# Side-chain preferences of a nanobody interface with a SiaC family protein

The target is a SiaC family regulatory phosphoprotein domain-containing protein from Bacteroidota, and the sequence used may represent a single domain. The site comprises several β-strands and neighbouring loops, including the C-terminal segment, and mixes glutamates with aliphatic side chains. All structures and binding effects described here are computed, and none has been measured.

Target sequence: MEKHVIQEELKNCPGIVYYPDTNQLELVGRSIPENPELIFRRLDEWITLHFEKNKALNINIQLEYINSGSSKYLYEILKRLTGFGRSGNDVKMKWLYEEDDEAMLELGEHYRDTAGIPLQIEMIV

Starting nanobody (VHH): DVQLVESGGGLVQPGGSLRLSCAASGFTFSSKTVGWFRQAPGKEREFIGAISSKNGKTYYAVSEKGRFTISRDNSKNTLYLQMNSLRPEDTAVYYCAAGKSLIVSGGGIVSDYWGQGTLVTVSS

In silico complex, binder last:
């Protein structure tokens, strides 16, 4: 099945792509857009539609950088996904950080610790 | 078309050695992080080792205590896994993978490409 591009990766906008064959949603790149609400609203709407027909989702978050504006919208997305998991859906969330990226590691830990978001925080190479 | 094709699997006695190869085509091999994973029956896919495209460093899972050596030959677009002192617990399907990055703590879908796997059986 062909991938579904929710947001094209640009210099300052994260790529958001769903891969049906593996039931995998990926957020990658840099998130410093002028209008983060628009990007994350598209993602939120896609999540709603996805769980109308599906009971599972795997999400990988691999961000090089994220500003505070985007960070608050991502936090709300992750809380919403946590809610779907608590309602009996099989939701797996991975937070991927590069070996030397302490800022991104700390952000993932903050999300997990503050709201009980079940992030699997894993180093990549 | 992108392909990763593992070879060199087979039956080997405990204590023996085996060298796996992964032939890559259809992408710029030297620009990708490459690595080996394995999956034993009834278990999750497990990271063995990788070579980072960014710094050329090699990363190994701690569990194999230095028995395995991963290497790459960019001129041949080939990734290798040398396995020594093999044990029955090493019986698994061995996969090569390539992508921008690979998860070092487990098996996950981060890589762009996976091979089909080659079976290694360690048994008397």
């Amino acid at each position: 099945m062909e991938k579904h591009v929710i947001q094209e990766e640009l210099k300052n906008c994260p790529g958001i792509v769903y891969y049906p064959d593996t039931n995998q949603l990926e957020l990658v790149g840099r998130s410093i857009p002028e209008n983060p609400e628009l990007i994350f609203r598209r993602l939120d709407e896609w999540i709603t539609l996805h769980f109308e027909k599906n009971k599972a989702l795997n999400i990988n978050i691999q961000l090089e950088y994220i500003n505070s504006g985007s960070s608050k919208y991502l936090y709300e997305i992750l809380k919403r996904l946590t809610g779907f998991g608590r309602s009996g859906n099989d939701v797996k969330m991975k937070w991927l950080y590069e070996e030397d990226d302490e800022a991104m590691l700390e952000l993932g830990e903050h999300y997990r610790d503050t709201a009980g978001i079940p992030l699997q925080i894993e180093m990549i190479v | 078309d992108v392909q990763l094709v593992e070879s060199g699997g087979g039956l080997v006695q405990p204590g023996g050695s085996l060298r796996l190869s992964c032939a890559a085509s259809g992408f710029t091999f030297s620009s990708k992080t490459v690595g080996w994973f394995r999956q034993a029956p009834g278990k999750e896919r497990e990271f063995i080792g990788a070579i980072s495209s960014k710094n050329g460093k090699t990363y190994y899972a701690v569990s194999e205590k230095g028995r395995f050596t991963i290497s790459r030959d960019n001129s041949k677009n080939t990734l290798y896994l040398q396995m020594n002192s093999l044990r029955p617990e090493d019986t698994a399907v061995y996969y090569c993978a390539a992508g921008k990055s690979l998860i070092v703590s487990g098996g996950g879908i981060v890589s762009d490409y996976w091979g089909q796997g080659t079976l290694v059986t360690v048994s008397s």

Numbering is sequential along each chain and follows no antibody scheme. Residues belong to the nanobody unless identified as the target's.

In the starting model, Leu102 and Val104 of CDR3 pair through their backbones with target Val125 and Met123, while Ser101 and Ser105 hydrogen-bond to target Gln62 and Glu122. Lys54 of CDR2 forms a salt bridge with target Glu98. Each trial modifies, and is compared with, the working design, meaning the best sequence so far.

## 1. Leu102Asp

The CDR3 substitution Leu102Asp ranks worse than the start and is set aside. Leucine makes a main-chain hydrogen bond with target Val125, whereas the variant cannot be placed reliably. Aspartate retains the necessary backbone groups, so the cost probably comes from its side chain, which would bring charge to a partly hydrophobic surface.

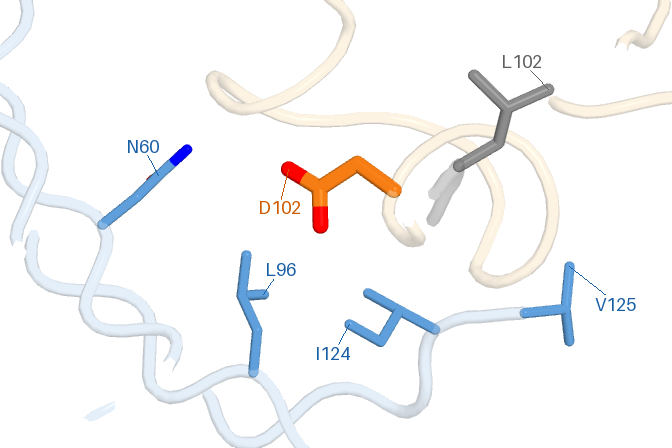
Leu102Asp beside target Leu96, Ile124 and Val125, with the old side chain gray, the new one orange and target residues blue. The close-ups each come from a single predicted structure, whose polar contacts are dashed; the text counts only contacts that most of the models share.

## 2. Val110Gly

The predicted effect of Val110Gly, in CDR3, is positive, and the substitution is carried forward. Valine rests against target Leu96, while glycine only grazes target Lys94. New hydrogen bonds join Ser105 to the backbone of target Met123 and the Ile109 backbone to target Lys94, although Tyr59 loses its bond to target Glu99. Removing a branched side chain may let the loop settle more comfortably.

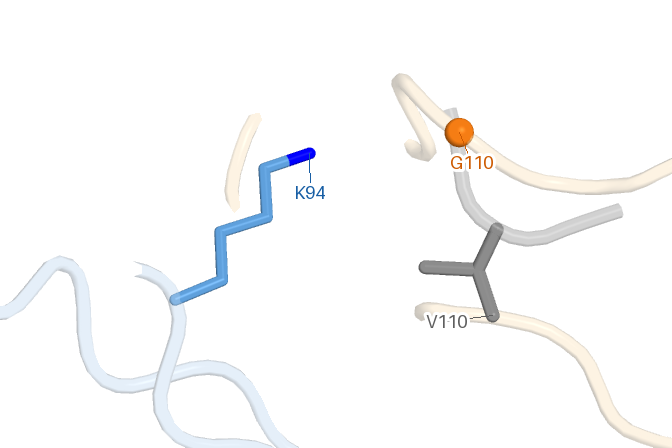
Val110Gly near target Lys94.

## 3. Thr33Phe + Ala50Met + Tyr59Thr + Gly106Arg

Thr33Phe + Ala50Met + Tyr59Thr + Gly106Arg is expected to reduce affinity greatly and is not kept. In the working design, Thr33 of CDR1 and Tyr59 of CDR2 contact target Val125, Ala50 of CDR2 just reaches it, and the Gly106 backbone in CDR3 bonds to target Glu122. The variant yields no dependable complex. Crowding around target Val125 is plausible, but no single substitution can be blamed.

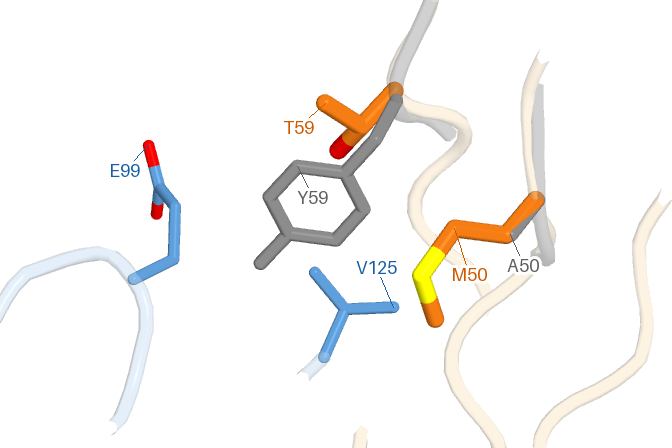
Tyr59Thr and Ala50Met with target Glu99 and Val125.

## 4. Ile109Leu

Ile109Leu, in CDR3, ranks far better and becomes part of the working design. Isoleucine offers a backbone hydrogen bond to target Lys94, whereas leucine lies against target Glu26, Asn60 and Leu96. The nanobody shifts, forming salt bridges from Lys57 to target Glu99 and from Lys100 to target Glu9. Tyr59 regains its bond to target Glu99, and Ser105 loses its bond to target Met123.

The two side chains are isomers, so shape is the likely explanation. Leucine branches farther from the backbone, which may let it fit against the strands and bring other residues within reach.

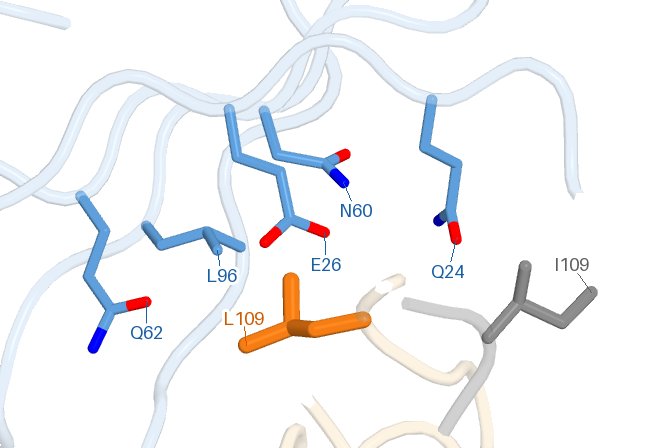
Ile109Leu among target Glu26, Asn60 and Leu96.

## 5. Tyr59Phe + Lys100Ser + Ser101Asn + Leu109Phe

For Tyr59Phe + Lys100Ser + Ser101Asn + Leu109Phe, the predicted effect is strongly negative, and the working design stands. Phe59 lacks the hydroxyl that bonds to target Glu99, Ser100 loses the salt bridge to target Glu9, and Asn101 loses the bond to target Gln62. The nanobody moves, and Phe109 trades leucine's packing for a backbone bond to target Lys94. Any of these losses could contribute.

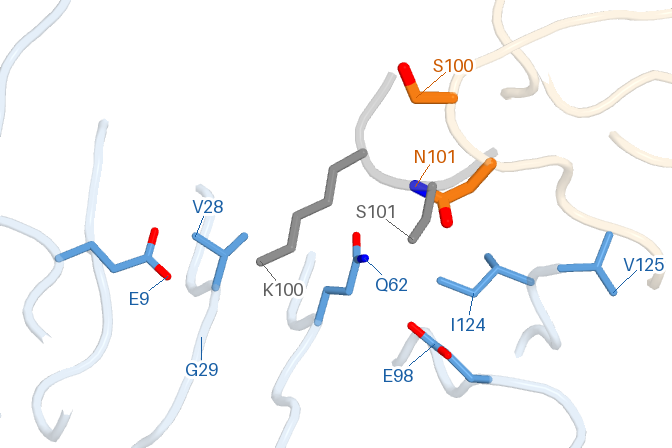
Ser101Asn and Lys100Ser with target Glu9, Val28, Gln62 and Ile124.

## 6. Thr33Gln + Ile103Pro + Gly108Leu + Gly110Ala

Thr33Gln + Ile103Pro + Gly108Leu + Gly110Ala ranks far worse and is dropped. In CDR3, Pro103 keeps isoleucine's contact with target Ile124 but not those with target Leu96 and Glu122, and Leu108 loses glycine's backbone bond to target Gln24. Gln33 still meets target Val125, and Ala110 preserves the backbone bonds to target Gln24 and Glu26. Adding proline while replacing two glycines may restrict the loop's conformation unfavourably.

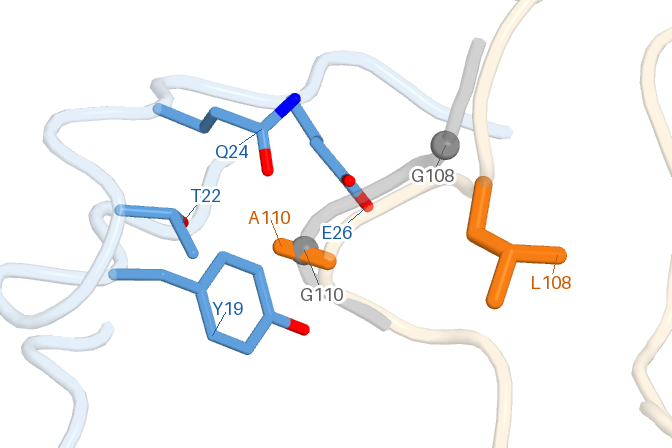
Gly110Ala and Gly108Leu beside target Tyr19, Thr22, Gln24 and Glu26.

## 7. Tyr59Trp + Leu102Pro + Ile103Val + Ser111Ile

A large reduction in affinity is expected from Tyr59Trp + Leu102Pro + Ile103Val + Ser111Ile, which is not retained. No reliable binding geometry emerges, so the cause can only be inferred. Proline lacks an amide hydrogen and could disrupt backbone pairing with target Val125, while isoleucine cannot reproduce the side-chain hydrogen bond from Ser111 of CDR3 to target Glu26. The size changes at positions 59 and 103 may also disturb packing.

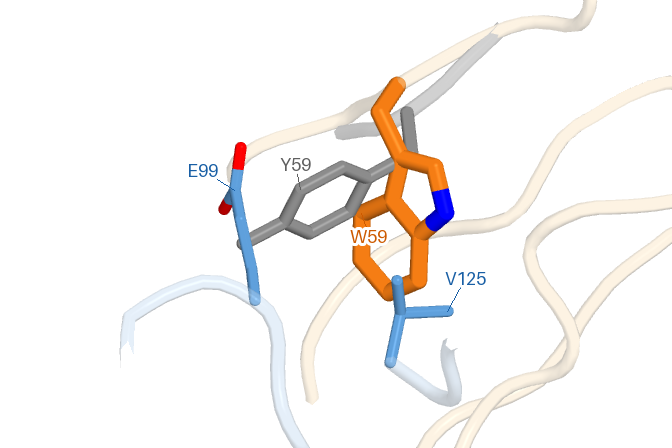
Tyr59Trp near target Glu99 and Val125.

## 8. Leu109Tyr

Leu109Tyr has a strongly negative predicted effect, so leucine stays. Tyrosine gives up the contacts with target Glu26, Asn60 and Leu96 for a backbone bond to target Lys94. As the nanobody shifts, the salt bridges to target Glu9 and Glu99 disappear, along with the Tyr59 hydrogen bond. The resemblance to Phe109 in trial 5 suggests that an aromatic ring does not fit where leucine sits.

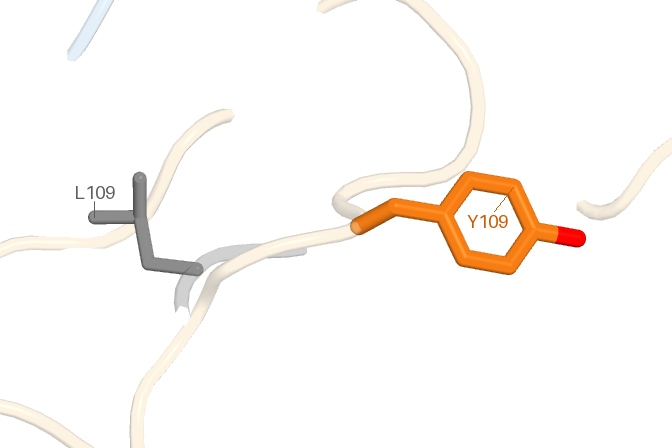
Leu109Tyr, with no target residue close enough to be drawn.

## 9. Ser105Tyr

With Ser105Tyr in CDR3, the design ranks far worse, and serine is retained. Its hydroxyl bonds to target Glu122, whereas the tyrosine variant has no well-defined placement. Tyrosine carries its hydroxyl at the far end of a rigid ring, probably too distant from the backbone to make the same bond without displacing the loop.

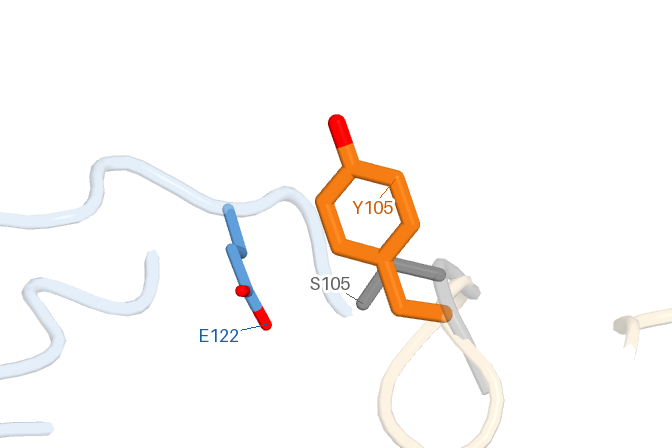
Ser105Tyr beside target Glu122.

## 10. Lys54Val + Gly108Leu + Leu109Asp + Gly110Asp

Lys54Val + Gly108Leu + Leu109Asp + Gly110Asp is expected to reduce affinity sharply and is set aside. The modelled complex is too uncertain to assign contacts. The substitutions remove the lysine that pairs with target Glu98, the leucine seated on the strands and both glycines that bond to target Gln24. Two new carboxylates near target Glu26 could add repulsion to these losses.

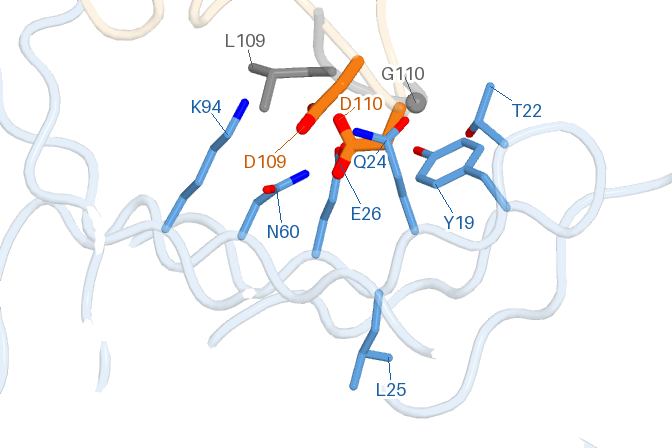
Leu109Asp and Gly110Asp with target Gln24, Glu26, Asn60 and Lys94.

## 11. Ser101Met

Ser101Met ranks far worse, leaving the working design unchanged. Serine bonds to target Gln62 and touches target Ile124; methionine instead makes a main-chain bond with target Val125. The nanobody is displaced, losing the salt bridges to target Glu9 and Glu99 and the contact between Ile103 and target Leu96. There appears to be too little room for a long side chain here.

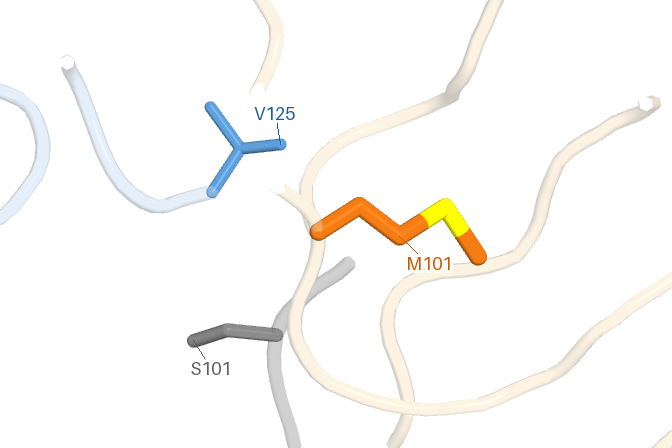
Ser101Met next to target Val125.

## 12. Thr33Ser + Lys57Thr + Lys100Arg + Ile103Leu

Thr33Ser + Lys57Thr + Lys100Arg + Ile103Leu is expected to enhance affinity, and all four substitutions are carried forward. Arg100 keeps lysine's contacts with target Glu9 and Val28 and adds a salt bridge to target Glu64, consistent with the broader reach of a guanidinium group. Ser33 replaces threonine's packing with a hydrogen bond to the backbone of target Val125, which framework Phe47 now also contacts.

Against these gains, Thr57 in CDR2 loses the salt bridge to target Glu99, and Tyr59 loses its hydrogen bond there. Leu103 no longer reaches target Leu96, nor Leu109 target Glu26. The benefit can be assigned only to the combination.

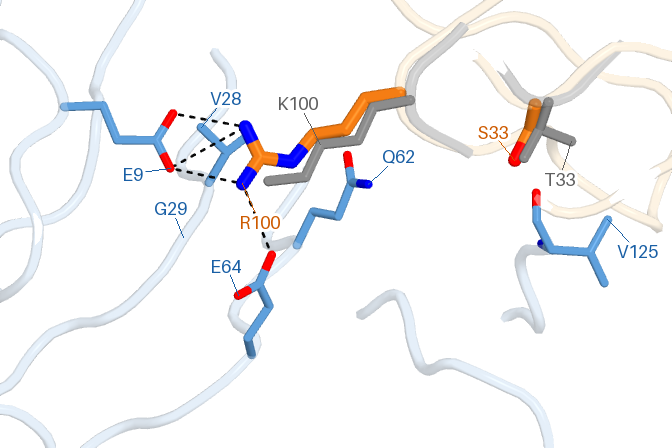
Lys100Arg and Thr33Ser with target Glu9, Val28, Glu64 and Val125.

## 13. Ser33Asp + Tyr59Phe + Arg100Gly + Ser105Gly

The predicted effect of Ser33Asp + Tyr59Phe + Arg100Gly + Ser105Gly is strongly negative, and the variant is discarded. It has no trustworthy orientation on the target. The glycines remove the side chains that engage target Glu9, Glu64 and Glu122, and Asp33 would place negative charge near the target's C-terminus. Poorer polar complementarity is a reasonable inference, although the individual effects are unresolved.

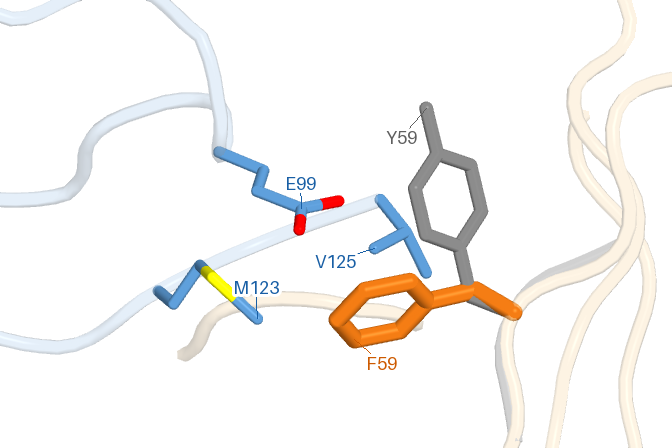
Tyr59Phe among target Glu99, Met123 and Val125.

## 14. Ser101Asn

On its own, Ser101Asn ranks worse and is not adopted. Asparagine keeps the bond to target Gln62 and the contact with target Ile124, and also touches target Val125. It loses the bond that serine now makes to target Glu98. Either that loss or the added bulk could account for this comparison.

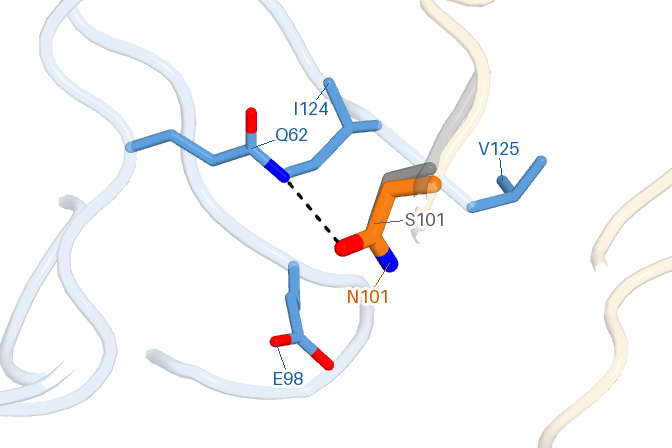
Ser101Asn with target Gln62, Glu98, Ile124 and Val125.

## 15. Ser33Thr + Leu103Arg + Gly108Ser + Gly110Asp

Ser33Thr + Leu103Arg + Gly108Ser + Gly110Asp is expected to reduce affinity greatly, so the working design remains. Arg103 forms a salt bridge with target Glu122 but approaches the like charge of target Lys94. Thr33 loses the bond to target Val125, and neither Ser108 nor Asp110 bonds to target Gln24, although Asp110 gains a bond to target Thr22. The new polar contacts apparently do not offset these costs.

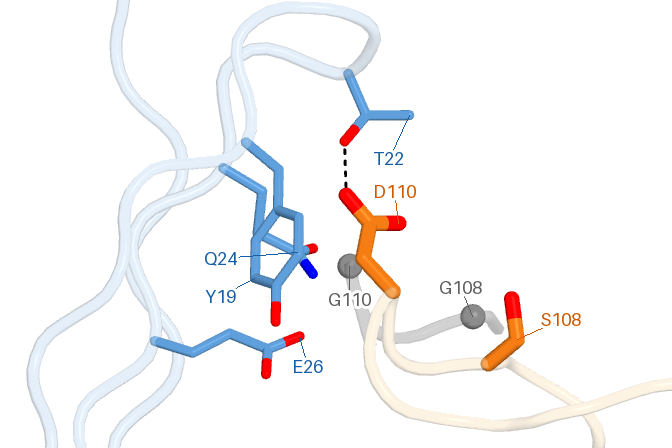
Gly110Asp and Gly108Ser near target Tyr19, Thr22, Gln24 and Glu26.

## 16. Ser101Ala

The predicted effect of Ser101Ala is roughly neutral, and serine stays. Alanine keeps the contact with target Ile124 but forfeits the hydrogen bonds to target Gln62 and Glu98. Those bonds therefore seem to contribute little overall, which makes size the likelier explanation for the results with asparagine and methionine.

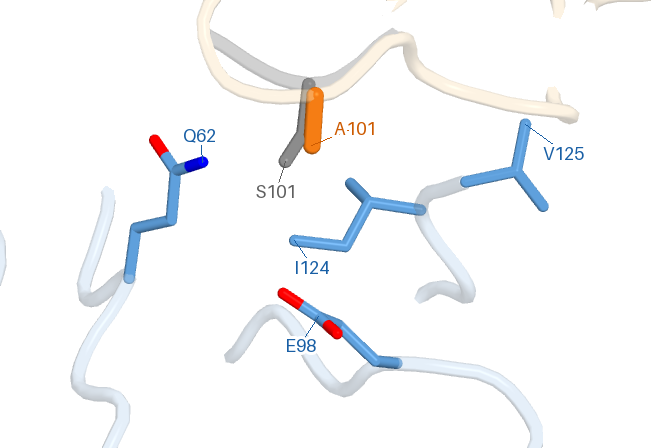
Ser101Ala beside target Gln62, Glu98, Ile124 and Val125.

## The final design and the preferences of the site

The best design is that of trial 12, which ranks far better than the start and has a confidently predicted interface. It carries Thr33Ser + Lys57Thr + Lys100Arg + Ile103Leu + Ile109Leu + Val110Gly.

Final nanobody: DVQLVESGGGLVQPGGSLRLSCAASGFTFSSKSVGWFRQAPGKEREFIGAISSKNGTTYYAVSEKGRFTISRDNSKNTLYLQMNSLRPEDTAVYYCAAGRSLLVSGGGLGSDYWGQGTLVTVSS

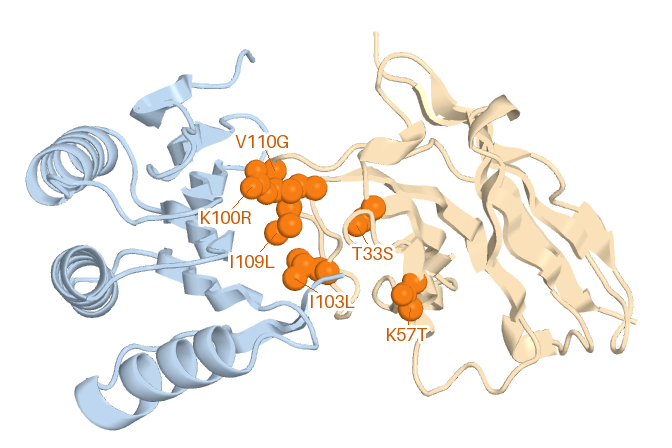
The final complex, with the target pale blue, the nanobody pale orange and side chains that differ from the start as orange spheres.

The predictions favour an interface carried by CDR3, with Leu102 and Val104 pairing along the target's C-terminal segment and Ser105 reaching target Glu122. Single substitutions support leucine at 109, against target Asn60 and Leu96, glycine over valine at 110, and a small residue, serine or alanine, at 101. Combined substitutions give more tentative support to arginine at 100 for target Glu9 and Glu64, serine at 33 for target Val125, an aliphatic residue at 103 and glycine at 108.

The same predictions argue against aromatic rings at 109, tyrosine at 105, larger side chains at 101 and aspartate at 102. Every variant that adds an aspartate ranks worse, as might be expected at a glutamate-rich site, although most carry other changes too. Overall, the models favour a loop whose side chains fit the available space, with positive charge directed at target glutamates and away from target Lys94.